Biochemist: How does a binder grip a surface where carboxylates, which are costly to take out of water, lie beside leucines and exposed backbone? That is the problem on this HTH domain-containing protein from Clostridioides difficile.

The target sequence is: MNKRLLDIAELLLNSSDYITVDTIAEELKVSNKTIRNDLVILDEWLLEFNLSLDKKTGSGVIILGNEDIKLKVIRDINDKSNCIYAYSPEDRKLYICILS

The starting minibinder, of 77 residues, is: NPPIPSAEELERMVAEMRAGRVSLDEAQRHQRQIAEAAKLVRAQTGDEALYQEYRRIRKSAIRVVNALERADAARNQ

Computed backbone of the complex, before any changes:
């Protein structure tokens, strides 16, 4: 996950309501097309935590899922320089998080 | 290879959760079963279109379980 993807994830995880693509693009100072492409990648990443990126026409996007999991992911993002492998080989996706 | 439940079977699980016919614990169990089915479809078939169908069902299950969890938390306050 690159820095921009983690910034989008943190922005959405800290929101209690839908955020439009326009708002995300303005906040991160990139094009709407870039955000739409990033959201495709982020959507798949969030599923590994059993979090769902929900899109609502006219309202934007929100992350749905267990609130304790959301808080854990926020904490992991804030410790992003320190990651340990969090997933089994069965998931075929590995996250490295090293705690300091 | 374990058998992969059909998409129709998974949709019925989501429908039961949405109708309120199962406990929160059972809904969470269904969510895990649906998540596993989606992983198996991709791993065993490599069929991207089929994976996208299972993935959509998985996201529906997450949405329903999230709503059930929020309702349960509100009752315990």
């Amino acid at each position: 996950m690159n820095k921009r993807l983690l910034d989008i994830a943190e922005l959405l995880l800290n929101s209690s309501d839908y955020i439009t693509v326009d708002t995300i693009a303005e906040e991160l100072k990139v094009s709407n097309k870039t955000i739409r492409n990033d959201l495709v990648i982020l959507d798949e990443w969030l599923l590994e935590f059993n979090l769902s990126l929900d899109k609502k026409t006219g309202s934007g996007v929100i992350i749905l899922g267990n609130e304790d999991i959301k808080l854990k992911v926020i904490r992991d993002i804030n410790d992003k320089s320190n990651c340990i492998y969090a997933y089994s080989p069965e998931d075929r996706k590995l996250y490295i998080c090293i705690l300091s | 290879n374990p058998p992969i439940p059909s998409a129709e079977e998974l949709e019925r699980m989501v429908a039961e959760m949405r109708a309120g016919r199962v406990s929160l614990d059972e809904a969470q169990r269904h969510q895990r079963q649906i998540a596993e089915a989606a992983k198996l479809v991709r791993a065993q078939t490599g069929d991207e279109a089929l994976y996208q169908e299972y993935r959509r069902i998985r996201k529906s299950a997450i949405r329903v379980v999230n709503a059930l969890e929020r309702a349960d938390a509100a009752r315990n306050q």

Structural biologist: All structures and binding effects here are computed, not measured. The binder starts out leaning mainly on helix 3, whose Arg55, Lys59 and Arg63 face the target's Asp43, Glu44 and Asp54. Each mutant is built on the best design so far, the reference, and compared with it.

Biochemist: Is p.Arg32Met, in binder helix 2, a gain-of-affinity substitution?

Structural biologist: Yes, predicted affinity improves. Arg32 has no lasting partner, whereas methionine rests against the target's Tyr87 and Pro89. A flexible, nonpolar chain probably suits those loop rings better than a charged one. This mutant becomes the reference.

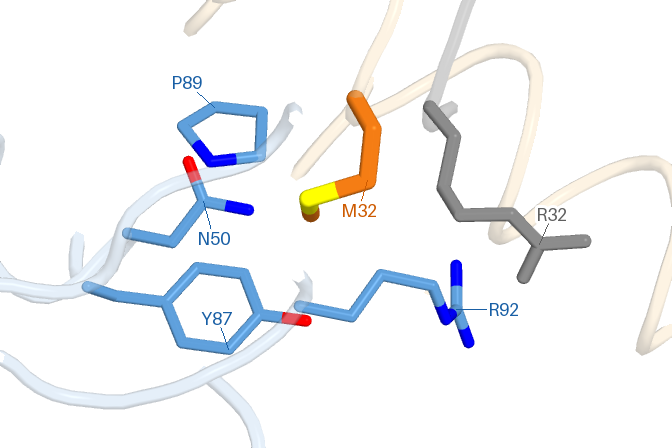
Binder mutation p.Arg32Met, with the old side chain gray, the new one orange, and target Asn50, Tyr87, Pro89 and Arg92 blue. Here and below, any dashes link polar atoms that lie close in one sampled model; the description keeps to bonds found in a majority of the models.

Biochemist: Does binding get worse or better with p.Lys39Leu?

Structural biologist: Worse, the prediction says. Lys39, in helix 2, only grazes target Pro89, and leucine finds no stable contact. So faint an interaction hardly explains the loss. Lysine stays.

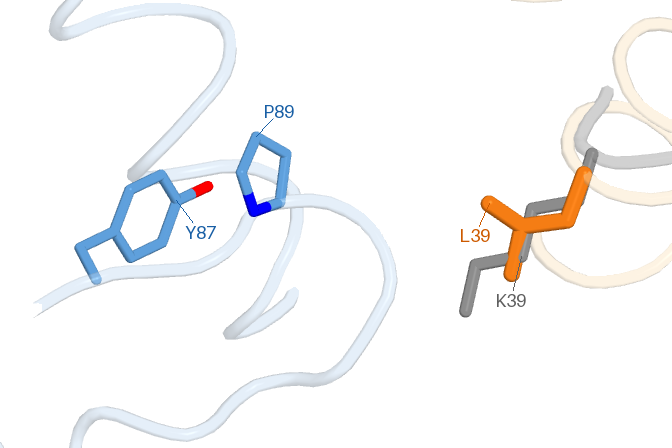
Binder p.Lys39Leu, with target Tyr87 and Pro89.

Biochemist: Is p.Ala35Asn an upgrade or a downgrade?

Structural biologist: A large predicted downgrade. Ala35, also in helix 2, brushes target Asn50, and with asparagine the binder cannot be placed reliably. Perhaps this arrangement of the interface cannot accommodate a larger, polar group.

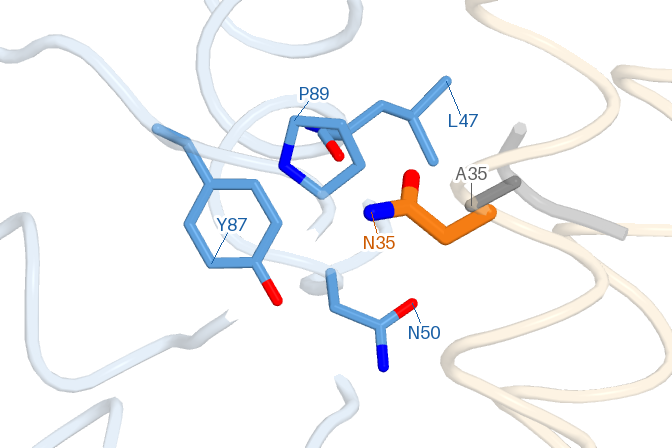
Binder p.Ala35Asn, with target Leu47, Asn50, Tyr87 and Pro89.

Biochemist: Does p.Arg55Ile/p.Arg58Met/p.Arg63Lys improve binding?

Structural biologist: No, modelled binding is far worse, with no trustworthy placement. In the reference, Arg55 forms salt bridges with target Asp43 and Glu44, Arg58 hydrogen-bonds to target Asn50 and the Leu47 backbone, and Arg63 pairs with target Asp54. Disrupting this polar network on helix 3 is a plausible cause, but no single mutation can be blamed.

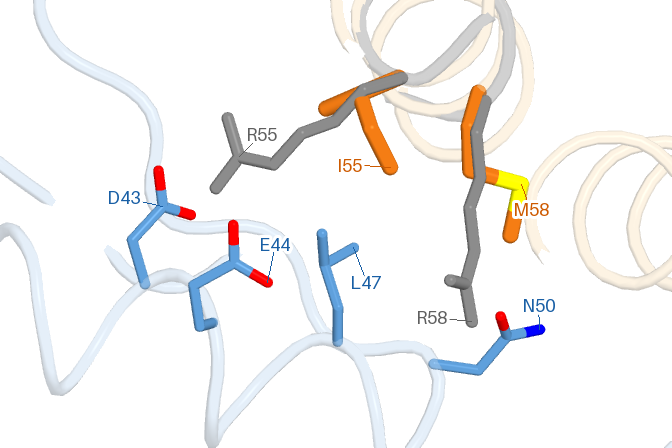
Binder p.Arg55Ile/p.Arg58Met laid onto the reference pose, with target Asp43, Glu44, Leu47 and Asn50.

Biochemist: Does p.Met32Tyr/p.Glu36His/p.Tyr51His bring a gain in affinity?

Structural biologist: No, it sharply reduces predicted affinity. Position 32 trades its packing against target Tyr87 and Pro89 for glancing contact with Asn50 and Ile69. His51 lacks Tyr51's hydrogen bond to target Glu44, and position 36 is unengaged either way. Binder Asn66 gains a hydrogen bond to the backbone of target Gly65, apparently too little compensation.

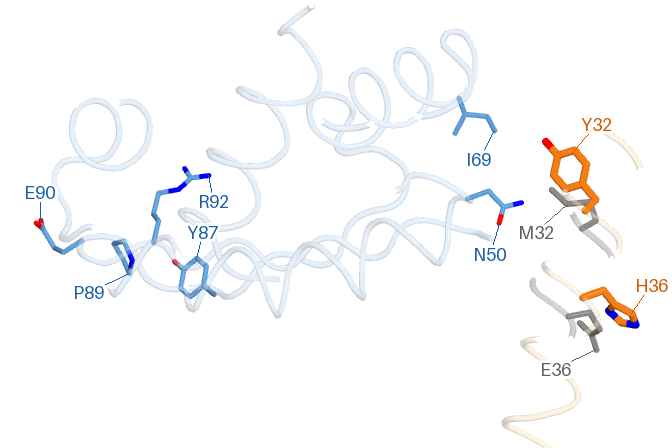
Binder p.Met32Tyr/p.Glu36His, with target Asn50, Ile69, Tyr87 and Pro89.

Biochemist: Is binding worse or better with p.Ile62Asn?

Structural biologist: Much worse, by the prediction. Ile62, in helix 3, lies against target Asn50 and Ser52, and the mutant has no convincing bound arrangement. Asparagine is not much smaller, which suggests that nonpolar character matters here, even against polar neighbours.

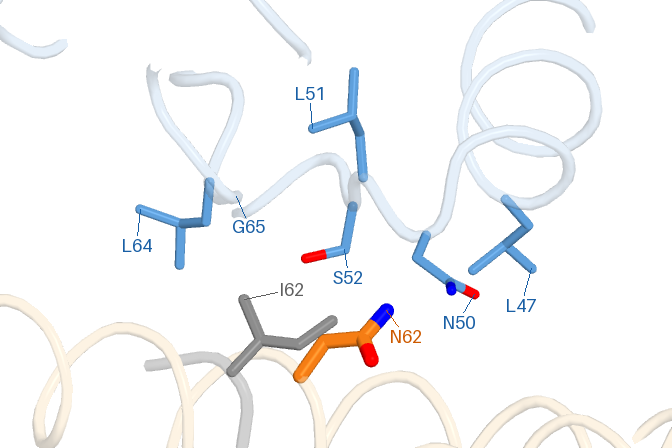
Binder p.Ile62Asn, with target Asn50, Ser52 and Leu64.

Biochemist: Is p.Arg55Val an upgrade or a downgrade?

Structural biologist: A steep computed downgrade. Arginine reaches target Asp43 and Glu44 with its charged tip while also lying against Leu47. Valine, short and neutral, loses the salt bridges and only skims Leu47, so both reach and charge seem useful. Binder Met32 also loses target Tyr87.

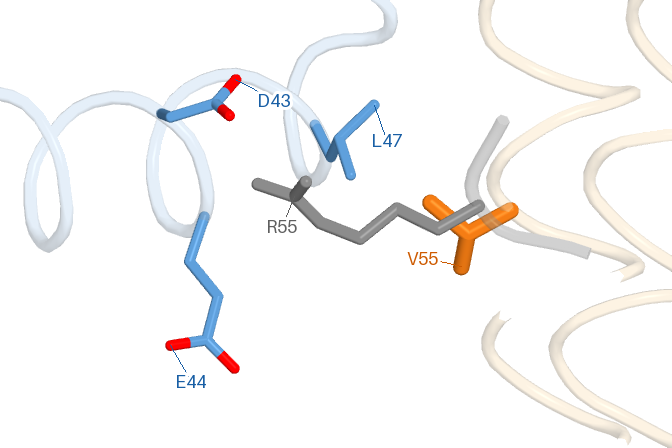
Binder p.Arg55Val, with target Asp43, Glu44 and Leu47.

Biochemist: Does p.Arg55Ile/p.Lys59Arg/p.Glu69Asp improve binding?

Structural biologist: No, predicted binding is far worse, and the binder shifts. Ile55 holds nothing, and Asp69 lacks Glu69's hydrogen bond to target Asn66. Position 59 leaves target Asp43 and the Leu53 backbone for Glu44 and Leu47. New contacts appear, including binder Arg63 with target Asp43, but binder Arg42 and Tyr51 both release target Glu44. The mutations' separate effects are unresolved.

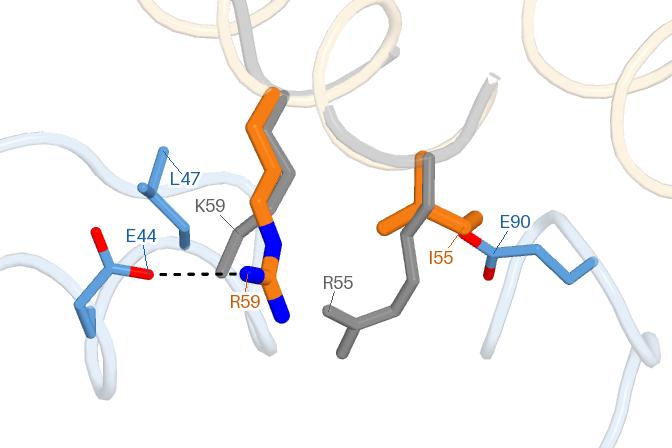
Binder p.Arg55Ile/p.Lys59Arg, with the reference laid onto the new pose beside target Glu44, Leu47 and Glu90.

Biochemist: Is p.Ala35Ser/p.Ile62Ser/p.Asn66Ser a gain-of-affinity combination?

Structural biologist: No, expected affinity falls greatly, and the docking becomes uncertain. Serines replace Ala35 near target Asn50, Ile62 against target Asn50 and Ser52, and binder Asn66 against target Gly65. Lost packing at 62 would fit the earlier asparagine result, though it isn't isolated here.

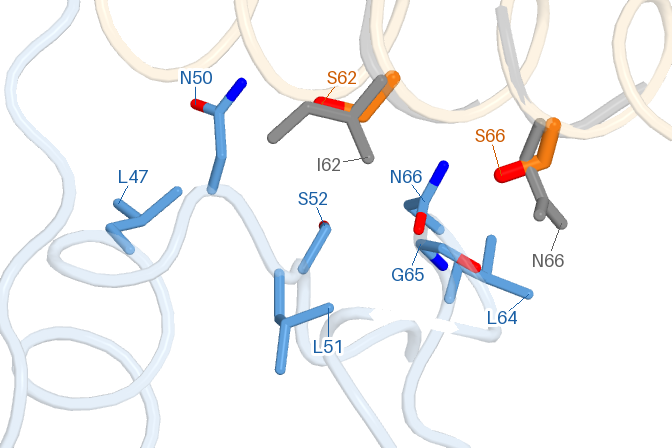
Binder p.Ile62Ser/p.Asn66Ser laid onto the reference pose, with target Asn50, Ser52, Leu64 and Gly65.

Biochemist: Does binding get worse or better with p.Arg55Tyr?

Structural biologist: Far worse, as modelled. Tyrosine hydrogen-bonds to target Glu44 and Glu48 but cannot reproduce arginine's salt bridges. The binder moves: its Lys59 takes up target Glu44 as its Arg42 and Tyr51 let go, and Met32 exchanges target Tyr87 for Arg92. A long neutral donor appears to be no substitute for positive charge.

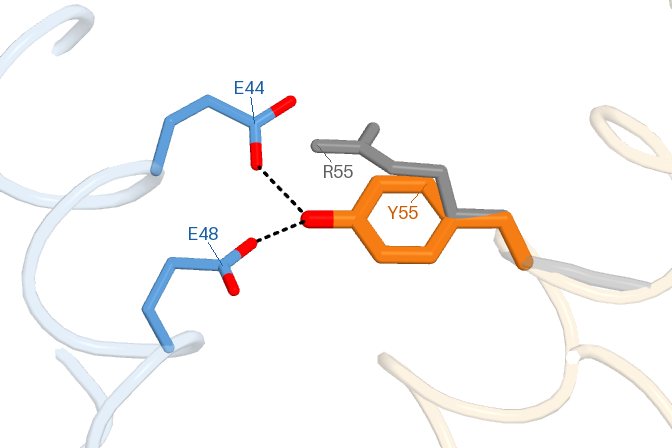
Binder p.Arg55Tyr, with the reference laid onto the new pose beside target Glu44 and Glu48.

Biochemist: Is p.Asn1Pro/p.Glu36Arg/p.Arg58Phe an upgrade or a downgrade?

Structural biologist: A predicted upgrade, and all three join Met32 in the reference. Phe58 gives up arginine's hydrogen bonds but spreads its ring across target Leu47, Asn50, Leu51 and Ser52. Positions 1 and 36 make no persistent contact before or after, though they could contribute indirectly.

The binder also resettles. In helix 2, Gln31 now hydrogen-bonds to the backbone of target Asn50, and Lys39 meets target Leu47 and Glu48. In exchange, Met32, Arg55 and Lys59 lose target Tyr87, Glu44 and Asp43, respectively.

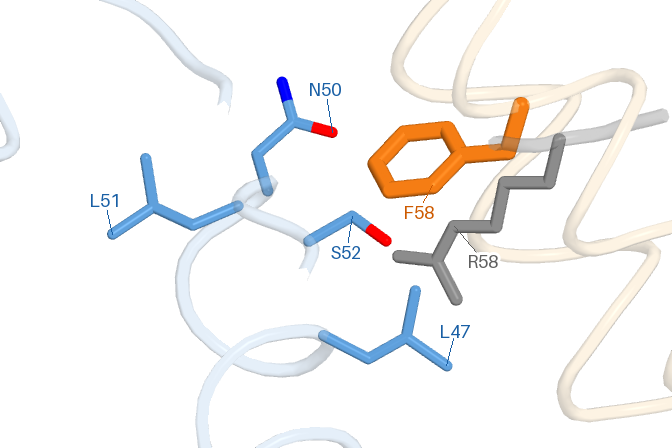
Binder p.Arg58Phe, with target Leu47, Asn50, Leu51 and Ser52.

Biochemist: On this reference, is p.Ala35Asn a gain-of-affinity substitution?

Structural biologist: Yes, computed affinity improves, and Asn35 is carried forward. Where alanine scarcely reaches target Leu47 and Asn50, asparagine nestles against Leu47 and hydrogen-bonds to its backbone and to Asn50. Binder Arg55 also regains target Glu44. The same mutation is damaging in the earlier background, so the shifted interface probably gives the amide the geometry its hydrogen bonds require.

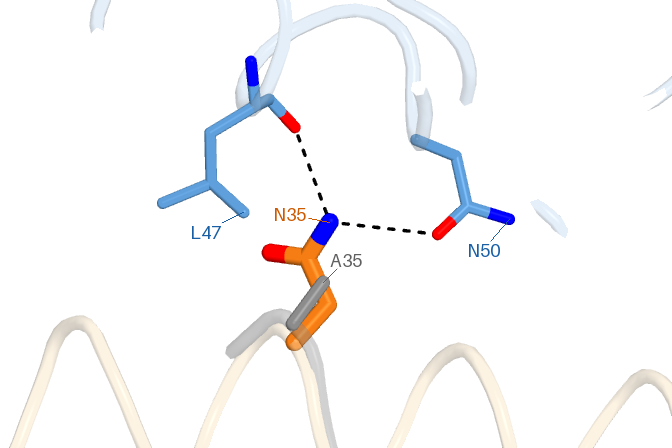
Binder p.Ala35Asn, with target Leu47 and Asn50.

Biochemist: Does p.Ile62Ala bring a gain in affinity?

Structural biologist: No, predicted affinity drops steeply. Ile62 now sits against target Leu64, and alanine leaves no dependable complex. A methyl group is presumably too short to maintain that hydrophobic contact.

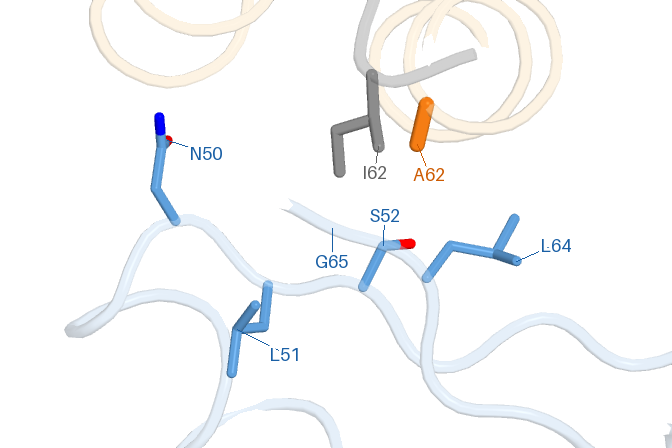
Binder p.Ile62Ala, with target Asn50, Ser52 and Leu64.

Biochemist: Is binding worse or better with p.Phe58Gln?

Structural biologist: Much worse, in the prediction. Glutamine still touches target Leu47 and hydrogen-bonds to its backbone and to Asn50, but the ring's broader packing over Asn50 and Ser52 is gone. The binder shifts, Gln31 loses its hydrogen bonds to target Asn50, and Asn35 switches from the backbone of target Leu47 to that of Glu48. The ring may help hold helix 2 in register.

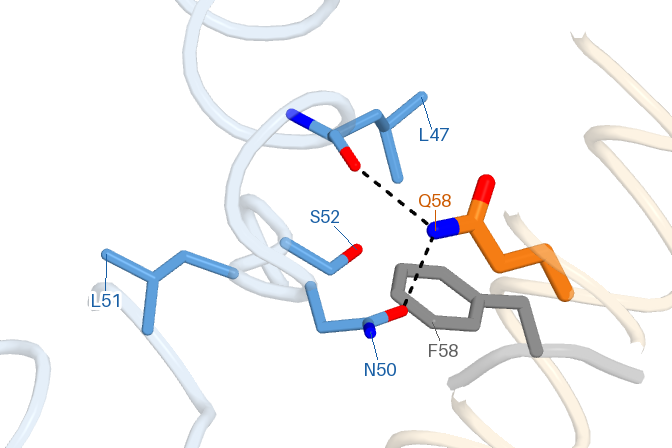
Binder p.Phe58Gln, with target Leu47, Asn50, Leu51 and Ser52.

Biochemist: Is p.Arg42Met an upgrade or a downgrade?

Structural biologist: Neither; a sideways move in predicted binding, so the reference keeps Arg42. Methionine loses the salt bridge from helix 2 to target Glu44 and adds no contact. That bridge may be dispensable because binder Tyr51 and Arg55 already engage the same carboxylate.

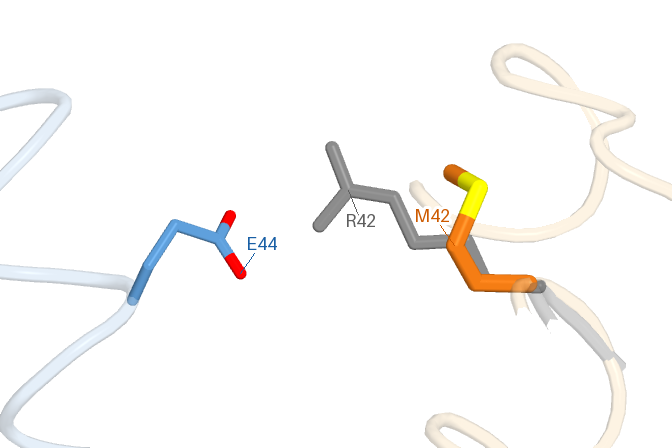
Binder p.Arg42Met, with target Glu44.

Biochemist: Does p.Phe58Tyr improve binding?

Structural biologist: No, it makes modelled binding far worse, with no clear docking position. Phenylalanine fits against target Leu47, Asn50 and Ser52, where an added hydroxyl might clash or be buried without a partner.

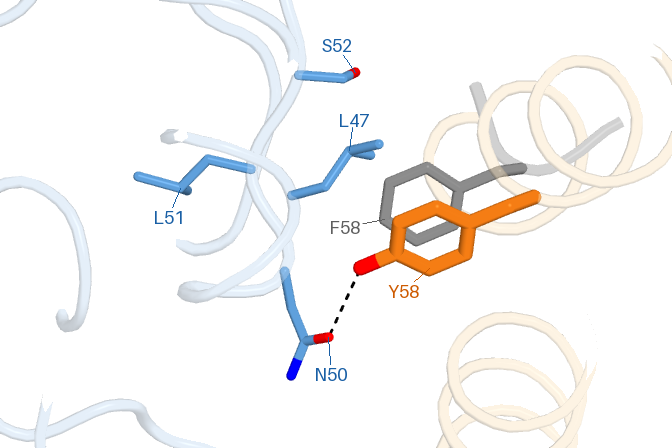
Binder p.Phe58Tyr, with target Leu47, Asn50, Leu51 and Ser52.

Biochemist: Is p.Glu69Gln a gain-of-affinity substitution?

Structural biologist: No, it greatly reduces predicted affinity and leaves the placement in doubt. Glu69, in helix 3, hydrogen-bonds to target Asn66. Glutamine could do so too, so that contact alone doesn't explain the result. The charge may matter.

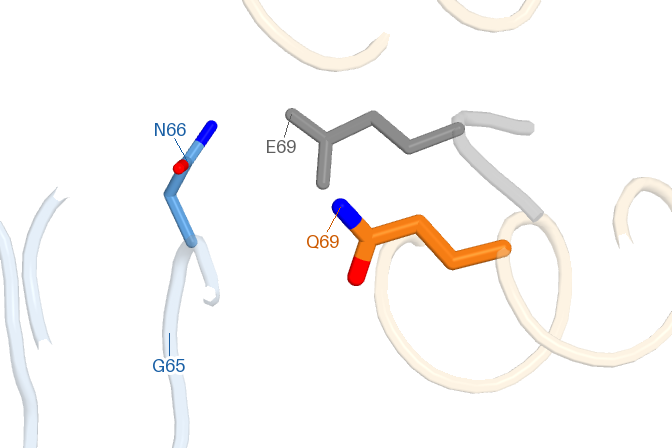
Binder p.Glu69Gln, with target Gly65 and Asn66.

Biochemist: Does binding get worse or better with p.Asn35His/p.Lys59Arg/p.Arg63Phe?

Structural biologist: Far worse, as computed, and no credible complex emerges. In the reference, Asn35 bonds to target Leu47 and Asn50, while Lys59 and Arg63 both pair with target Asp54 and lean on Leu64. Phenylalanine cannot form a salt bridge, and histidine may not fit the amide's place, but any of the three mutations could be responsible.

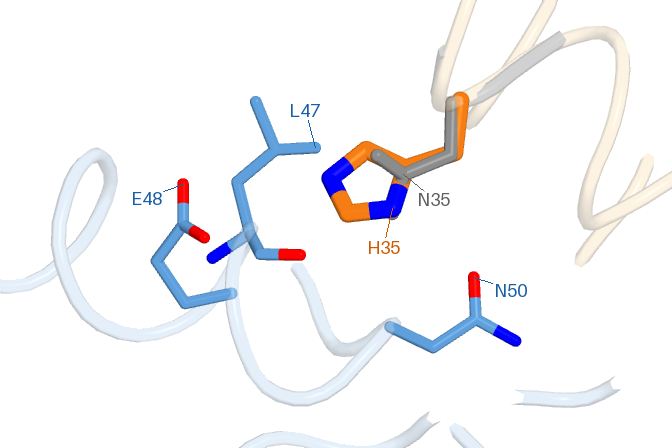
Binder p.Asn35His laid onto the reference pose, with target Leu47, Glu48 and Asn50.

Biochemist: Which design is best overall?

Structural biologist: The one carrying p.Asn1Pro/p.Arg32Met/p.Ala35Asn/p.Glu36Arg/p.Arg58Phe. It is predicted to bind far better than the start, with a confidently modelled interface.

Its sequence is: PPPIPSAEELERMVAEMRAGRVSLDEAQRHQMQINRAAKLVRAQTGDEALYQEYRRIFKSAIRVVNALERADAARNQ

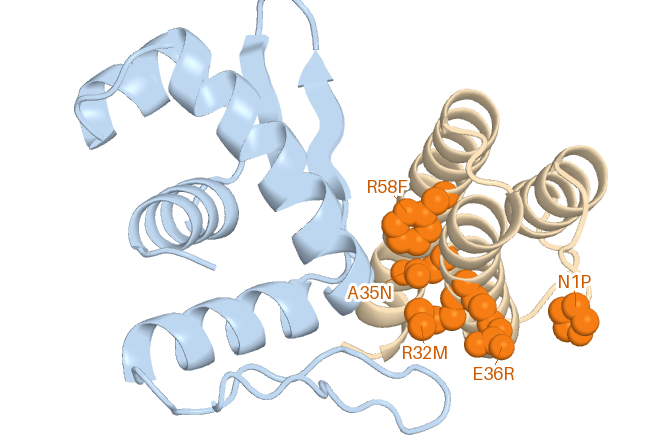
The final complex, with the target pale blue, the binder pale orange, and side chains that differ from the start as orange spheres.

Biochemist: So what does this target want from a binder?

Structural biologist: The predictions favor close packing around target Leu47, Asn50 and Leu64, flanked by long, positive side chains. On binder helix 3, that means phenylalanine at 58, nonpolar bulk like isoleucine at 62, and arginine at 55 for target Asp43 and Glu44. They also favor keeping Glu69. Lys59 and Arg63 complement target Asp54, though neither is tested alone.

On helix 2, they favor methionine at 32 against target Tyr87 and Pro89, and asparagine at 35, provided the binder sits so that the amide finds partners. Arg42 appears replaceable. They argue against short or neutral residues at 55, small or polar ones at 62, glutamine or even tyrosine at 58, and leucine in place of Lys39.